Substitutions in a minibinder against bacterial methylenetetrahydrofolate reductase

The site on this folate-pathway enzyme poses a mixed chemical problem. A target strand offers backbone groups that need hydrogen-bond partners, while the adjoining helix sets hydrophobic side chains among charged ones. The starting 84-residue binder pairs its fourth strand with that strand and lays its first helix against that helix. All structures and outcomes here are computational predictions, not laboratory measurements.

Target sequence: MVARLNSGQDLGGSPIGTAAAFSIGVGANPVAVDPERERSRFRWKVEAGAEWAITQPVFDAEALFRFLDFAEPFGIPVLAGIWPLRSLRNAEFMAHEVPGVFVPPAILARMGRWTAAEDQVKEGLAIAQELVAAVRPRVKGLQIAAPLGQVDLLEDLLGAAKGGA

Starting binder sequence: SDIEEAIEKAKELARRYALEPDDDDNAEVRLIVYTPNPDDDGKVIVPTYRVDKDGNVVLISEHEVDVDNEAYKNSVFITLFFSS

Each variant is built on and compared with the reference, the best design up to that point. Substitutions are always in the binder, and target residues are identified as such.

(1) Regarding the target, the R16K/Y17L variant is predicted to be about as good a binder as the reference. In the first helix, lysine preserves the salt bridge to target E155. Leucine still rests against target L158 and K162 but loses the tyrosine's backbone hydrogen bond to K162. Conserving charge and hydrophobic contact appears sufficient. The starting design remains the reference.

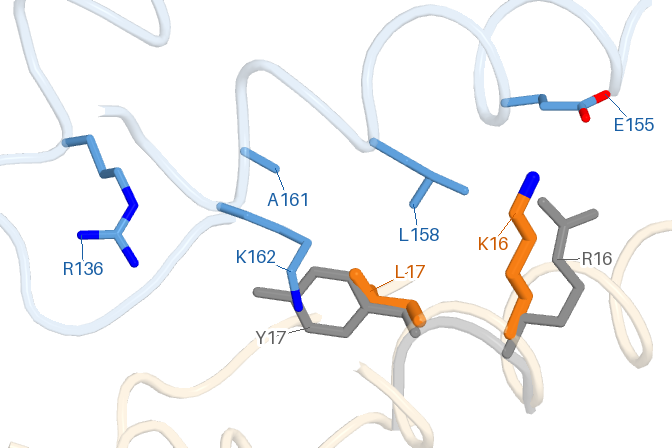
R16K and Y17L near target E155, L158 and K162, with old side chains gray, new ones orange and target residues blue. These views use one predicted model apiece and draw its polar contacts as dashes; only those that persist from model to model count as bonds in the text.

(2) Predicted binding after I32Y/A71L/I78P/F82L is far weaker. The model finds no reliable placement, so new contacts cannot be read. In the reference, fourth-strand I78 forms a backbone hydrogen bond with target I144 and contacts target L154 and L158. Proline lacks an amide hydrogen and distorts strands, making it a plausible cause, although three other substitutions accompany it. None is kept.

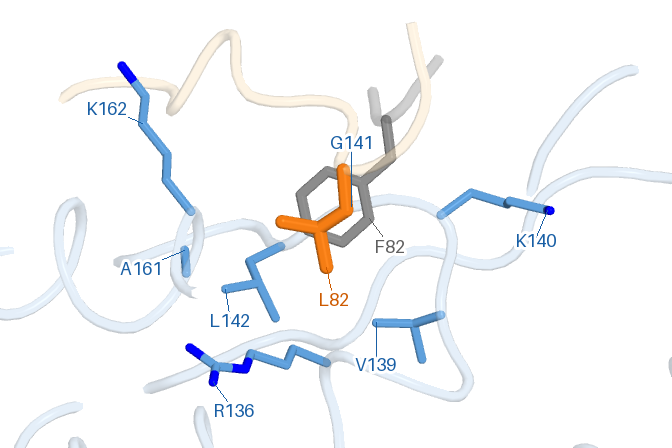
F82L beside target R136, V139, K140, G141 and L142.

(3) Binding to the target after K9L/R30K is, by prediction, greatly reduced. Helix position 9 keeps its contact with target V151 but loses the salt bridge to target D152. First-strand position 30 loses a hydrogen bond to the backbone of target A21, and the binder shifts. These losses alone do not establish why the drop is so large. The reference stands.

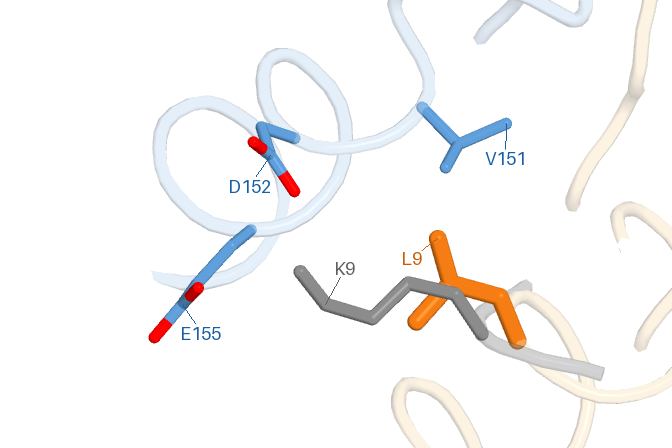
K9L beside target V151, D152 and E155.

(4) For the I32T/F82W variant, predicted affinity for the target rises relative to the reference. At the end of the fourth strand, tryptophan retains the phenylalanine's contacts with target R136 and V139 through L142, including the backbone hydrogen bond to K140, and also reaches target A161. The larger ring may fill this recess better. First-strand I32 only grazed target P15 and Q143, and threonine makes no lasting contact. Neither substitution is isolated, and both enter the new reference.

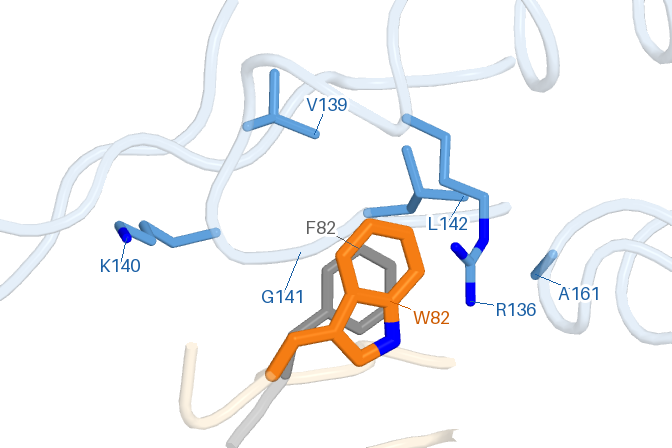
F82W among target R136, V139, K140, L142 and A161.

(5) Regarding the target, the R30I/H63E/A71L/S75T variant is a better predicted binder than the reference. Loop residue A71 touched only target W83, whereas leucine also reaches target M94 and V98, plausibly burying more of this hydrophobic patch. Fourth-strand T75 remains marginal, and neither I30 nor third-strand E63 holds a persistent contact. The binder shifts, and its F81 gains target F22. Credit cannot be divided, and all four substitutions are carried forward in the reference used from here.

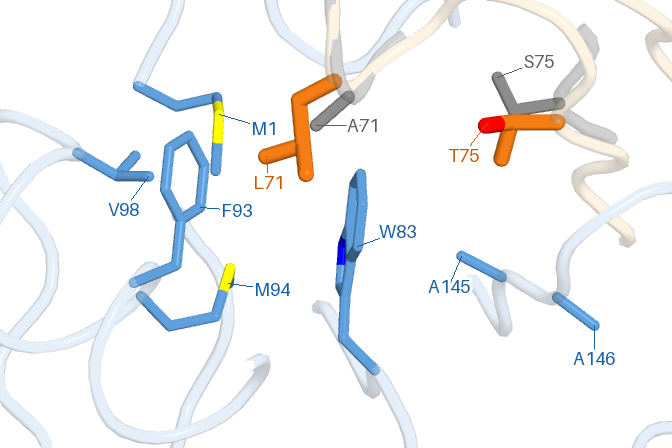
A71L and S75T near target W83, M94, V98, A145 and A146.

(6) Modelled binding after V76A/F77H is about the same. In the fourth strand, alanine keeps the backbone hydrogen bond to target A146 but gives up valine's packing against target L148 and L154. Histidine meets target W83, Q143 and A145, as phenylalanine did. The binder shifts and adds contacts, including a salt bridge from its K9 to target E155, which may offset the loss. The variant is not adopted.

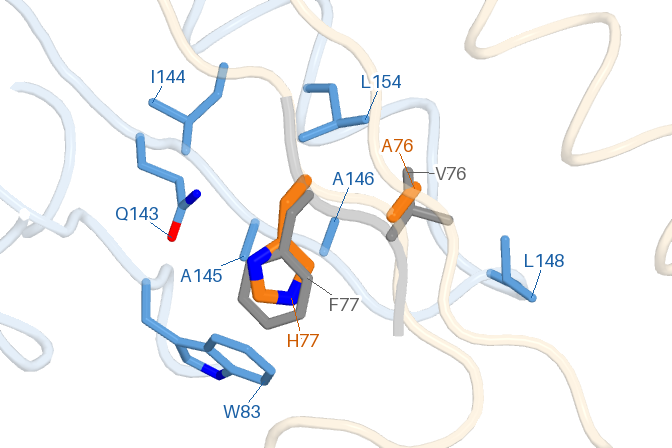
V76A and F77H near target W83, Q143, A146, L148 and L154.

(7) Binding to the target after I3Y/E20N/V76E/W82F is computed to be sharply reduced. Helix residue Y3 gains packing on target L148, loop residue N20 still meets target K162, and F82 keeps the reference tryptophan's contacts. E76 retains the backbone bond but loses target L154 as the binder shifts. Alanine lost that contact without evident harm, so placing a carboxylate beside target L148 is a likelier liability, though unproven. The reference is retained.

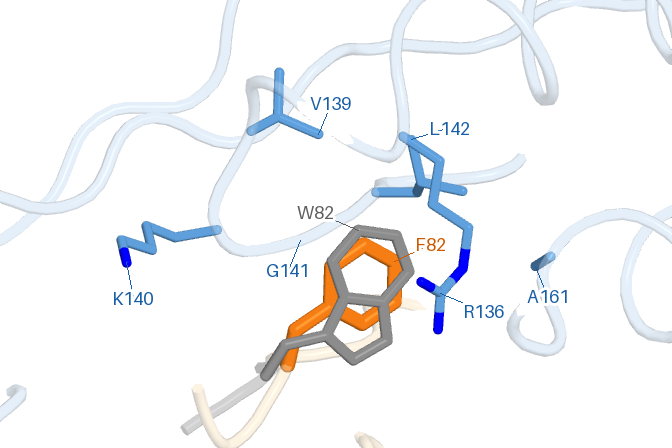
W82F among target R136, V139, K140 and L142.

(8) For the K9R/F77H variant, predicted affinity stays about level. Arginine keeps target V151 and forms salt bridges with both target D152 and E155. Histidine trades contact with target W83 for a hydrogen bond to target Q143, and the binder shifts. The added polar interactions bring no net gain, perhaps because they replace favorable interactions with water. Neither substitution is kept.

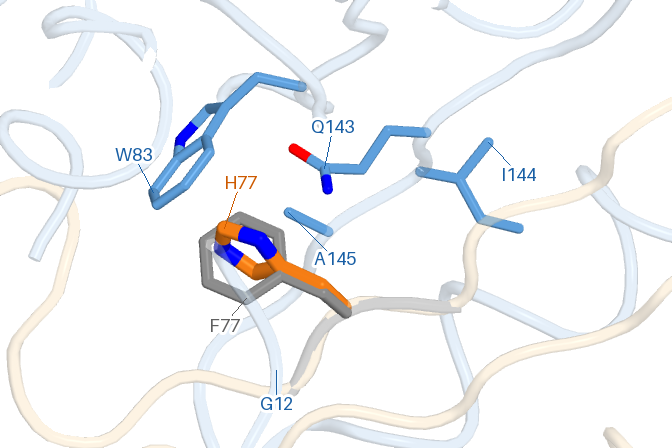
F77H near target W83, Q143 and A145.

(9) Regarding the target, the A6Y/A10L/E20L/N74F variant is predicted to be a worse binder than the reference. In the helix, Y6 extends beyond target L148 to G149 and V151 and hydrogen-bonds to the backbone of target G149 and Q150, while L10 brushes target V151 and L154. Fourth-strand F74 adds packing on target L148. L20 still touches target K162, but without a complementary charge. Binder V33 loses target L148, and binder Y17 its backbone bond to target K162. Crowding or the lost charge may outweigh the new contacts, and the variant is set aside.

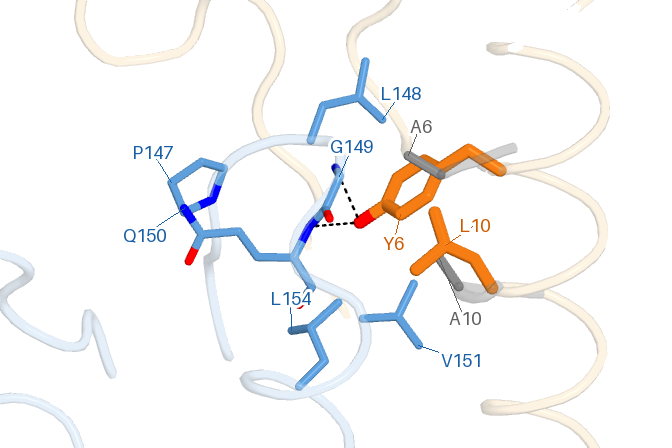
A6Y and A10L near target L148, G149, Q150, V151 and L154.

(10) Predicted binding after E20Q/W82L is weaker. Leucine keeps the backbone bond to target K140 but no longer reaches target V139 or L142, which both aromatic residues contact, suggesting an underfilled recess. Glutamine stays against target K162 but removes a negative charge, so it may share responsibility. The reference is unchanged.

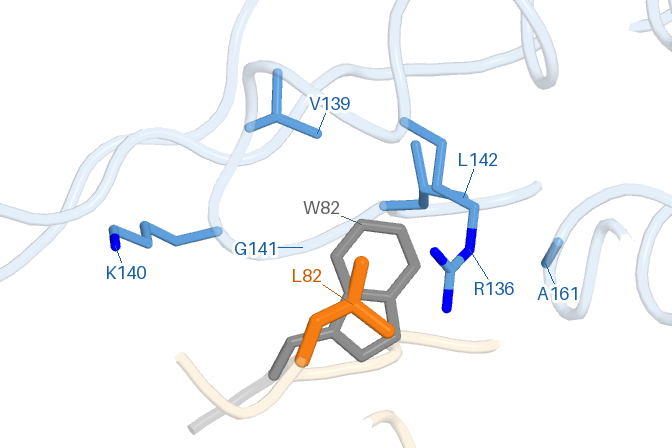
W82L beside target R136, V139, K140 and L142.

(11) Binding to the target after D22S/F81L is predicted to be essentially unchanged. Loop position 22 only skims target K162 with either side chain. Fourth-strand L81 loses target F22 and W52, keeps target L79, and gains target P77 and K140. This broad surface seems to accept alternative packing. The variant is not carried forward.

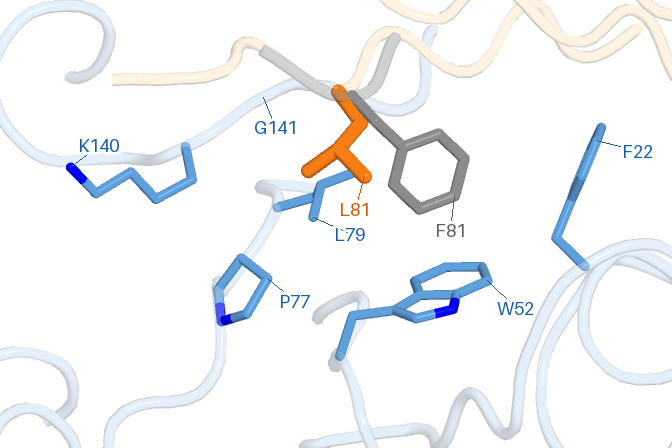
F81L near target F22, W52, P77, L79 and K140.

(12) For the I3V/R16H/V76N/F77W variant, computed affinity falls steeply. V3 loses a faint contact with target L148, and H16 exchanges the salt bridge to target E155 for contacts with target L158, A161 and K162. N76 adds a hydrogen bond to the backbone of target A146 but leaves target L148 and L154, while W77 keeps the phenylalanine's partners. The binder shifts, and its A6 and L13 lose their packing. A polar residue at 76 is again suspect, as are the lost salt bridge and bulkier ring. Nothing is kept.

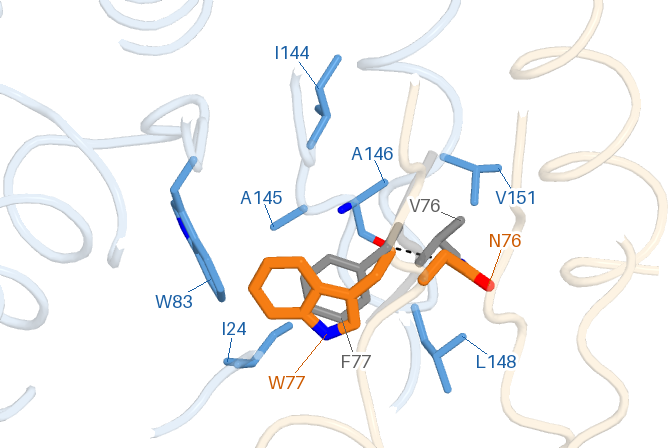
V76N and F77W near target W83, A145, A146 and L148.

(13) Regarding the target, the E28M/F81K variant is expected to bind about as well as the reference. First-strand M28 reaches target F22, where glutamate had no stable contact. K81 loses target W52 but lies against target F22, P77 and L79 as the binder shifts, presumably through its aliphatic stem. The reference stands.

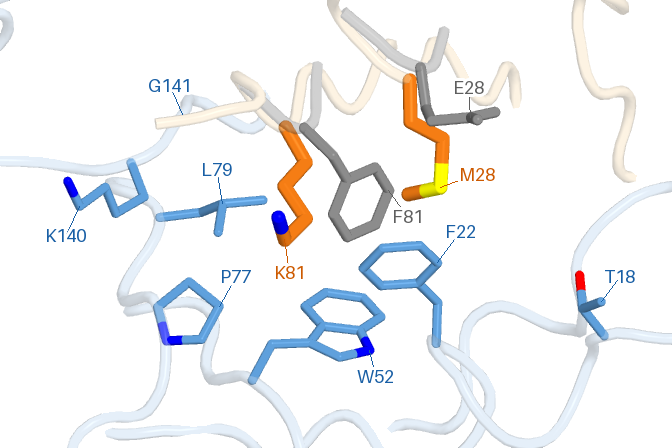
E28M and F81K near target F22, W52, P77 and L79.

(14) Modelled binding after K9T/I60L is about the same. Threonine keeps target V151 and loses the salt bridge to target D152, while third-strand position 60 has no persistent contact before or after. That bridge therefore appears dispensable here, and its loss is unlikely by itself to explain variant 3. Neither substitution is adopted.

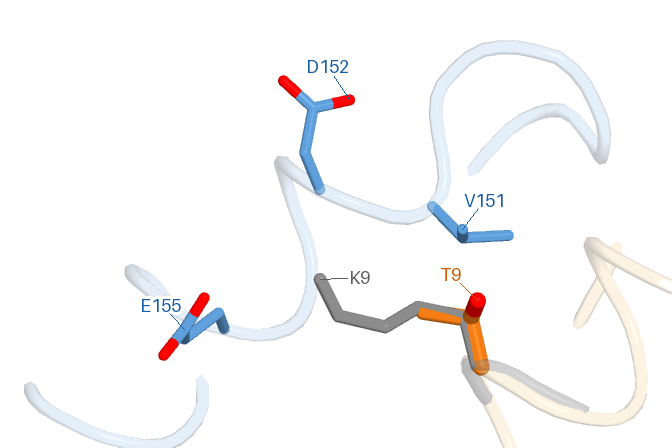
K9T beside target V151, D152 and E155.

(15) Binding to the target after D22E/V65L is, by prediction, little changed. The longer glutamate makes fuller contact with target K162, third-strand position 65 remains disengaged, and binder F81 loses target F22. These adjustments at the rim seem to matter little, and the reference is retained.

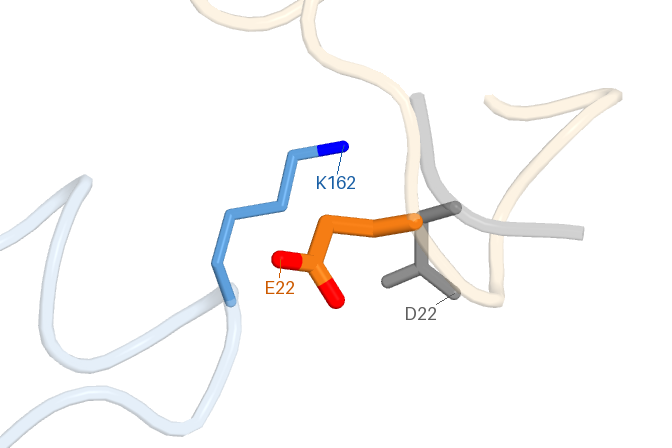
D22E beside target K162.

(16) For the D68W/F77D/L80Q/F81W variant, predicted affinity falls far below that of the reference. Loop position 68 makes no lasting contact either way. D77 loses target W83, and W81 loses target F22. Q80 keeps the backbone bond to target L142 but loses target L158, and as the binder shifts its V76 leaves target L154. Introducing two polar side chains along the paired strand probably disrupts its hydrophobic packing, although neither is isolated. The variant is discarded.

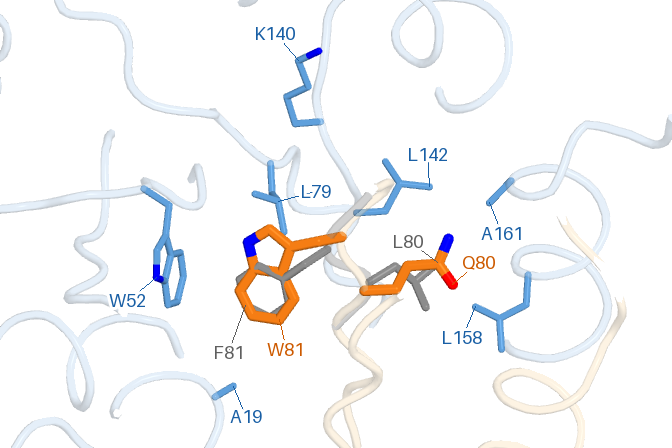
L80Q and F81W near target W52, L79, L142 and L158.

The best design is variant 5, which carries R30I/I32T/H63E/A71L/S75T/F82W. It is predicted to bind far better than the starting design, with a confidently modelled interface.

Final binder sequence: SDIEEAIEKAKELARRYALEPDDDDNAEVILTVYTPNPDDDGKVIVPTYRVDKDGNVVLISEEEVDVDNELYKNTVFITLFWSS

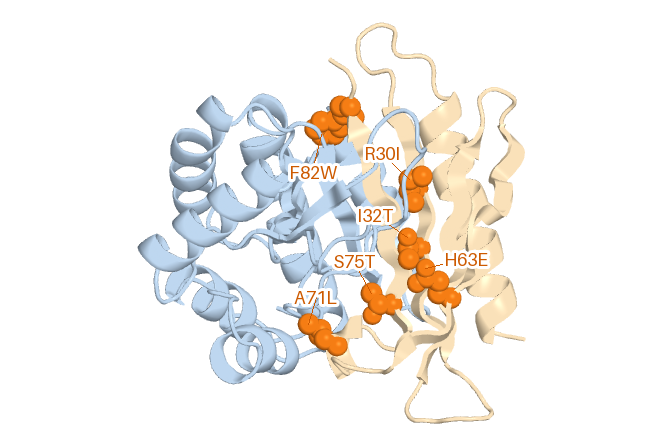
The whole final complex, with the target pale blue, the binder pale orange and side chains that differ from the start as orange spheres.

Against this target, the predictions favor an unbroken edge strand in which binder positions 74, 76, 78, 80 and 82 pair with the backbone of target L148, A146, I144, L142 and K140, respectively. They favor nonpolar side chains at 76, 78 and 80, facing target L148, L154 and L158. The preferred design also has a large aromatic, tryptophan, at 82, leucine at 71 against target W83, M94 and V98, and a medium-sized ring at 77, where histidine can replace phenylalanine.

In the binder's helix, L13 and a hydrophobic residue at 17 cover the target helix, and arginine or lysine at 16 pairs with target E155. An acid at 20, beside target K162, seems worth keeping. Positions 22 and 81 are permissive, and 9 accepts lysine, arginine or threonine. The predictions disfavor variants with proline in the paired strand, polar residues at 76 or 80, aspartate at 77, leucine at 82, or several bulky additions around target L148. Each of these appeared alongside other substitutions, so its individual cost remains an inference.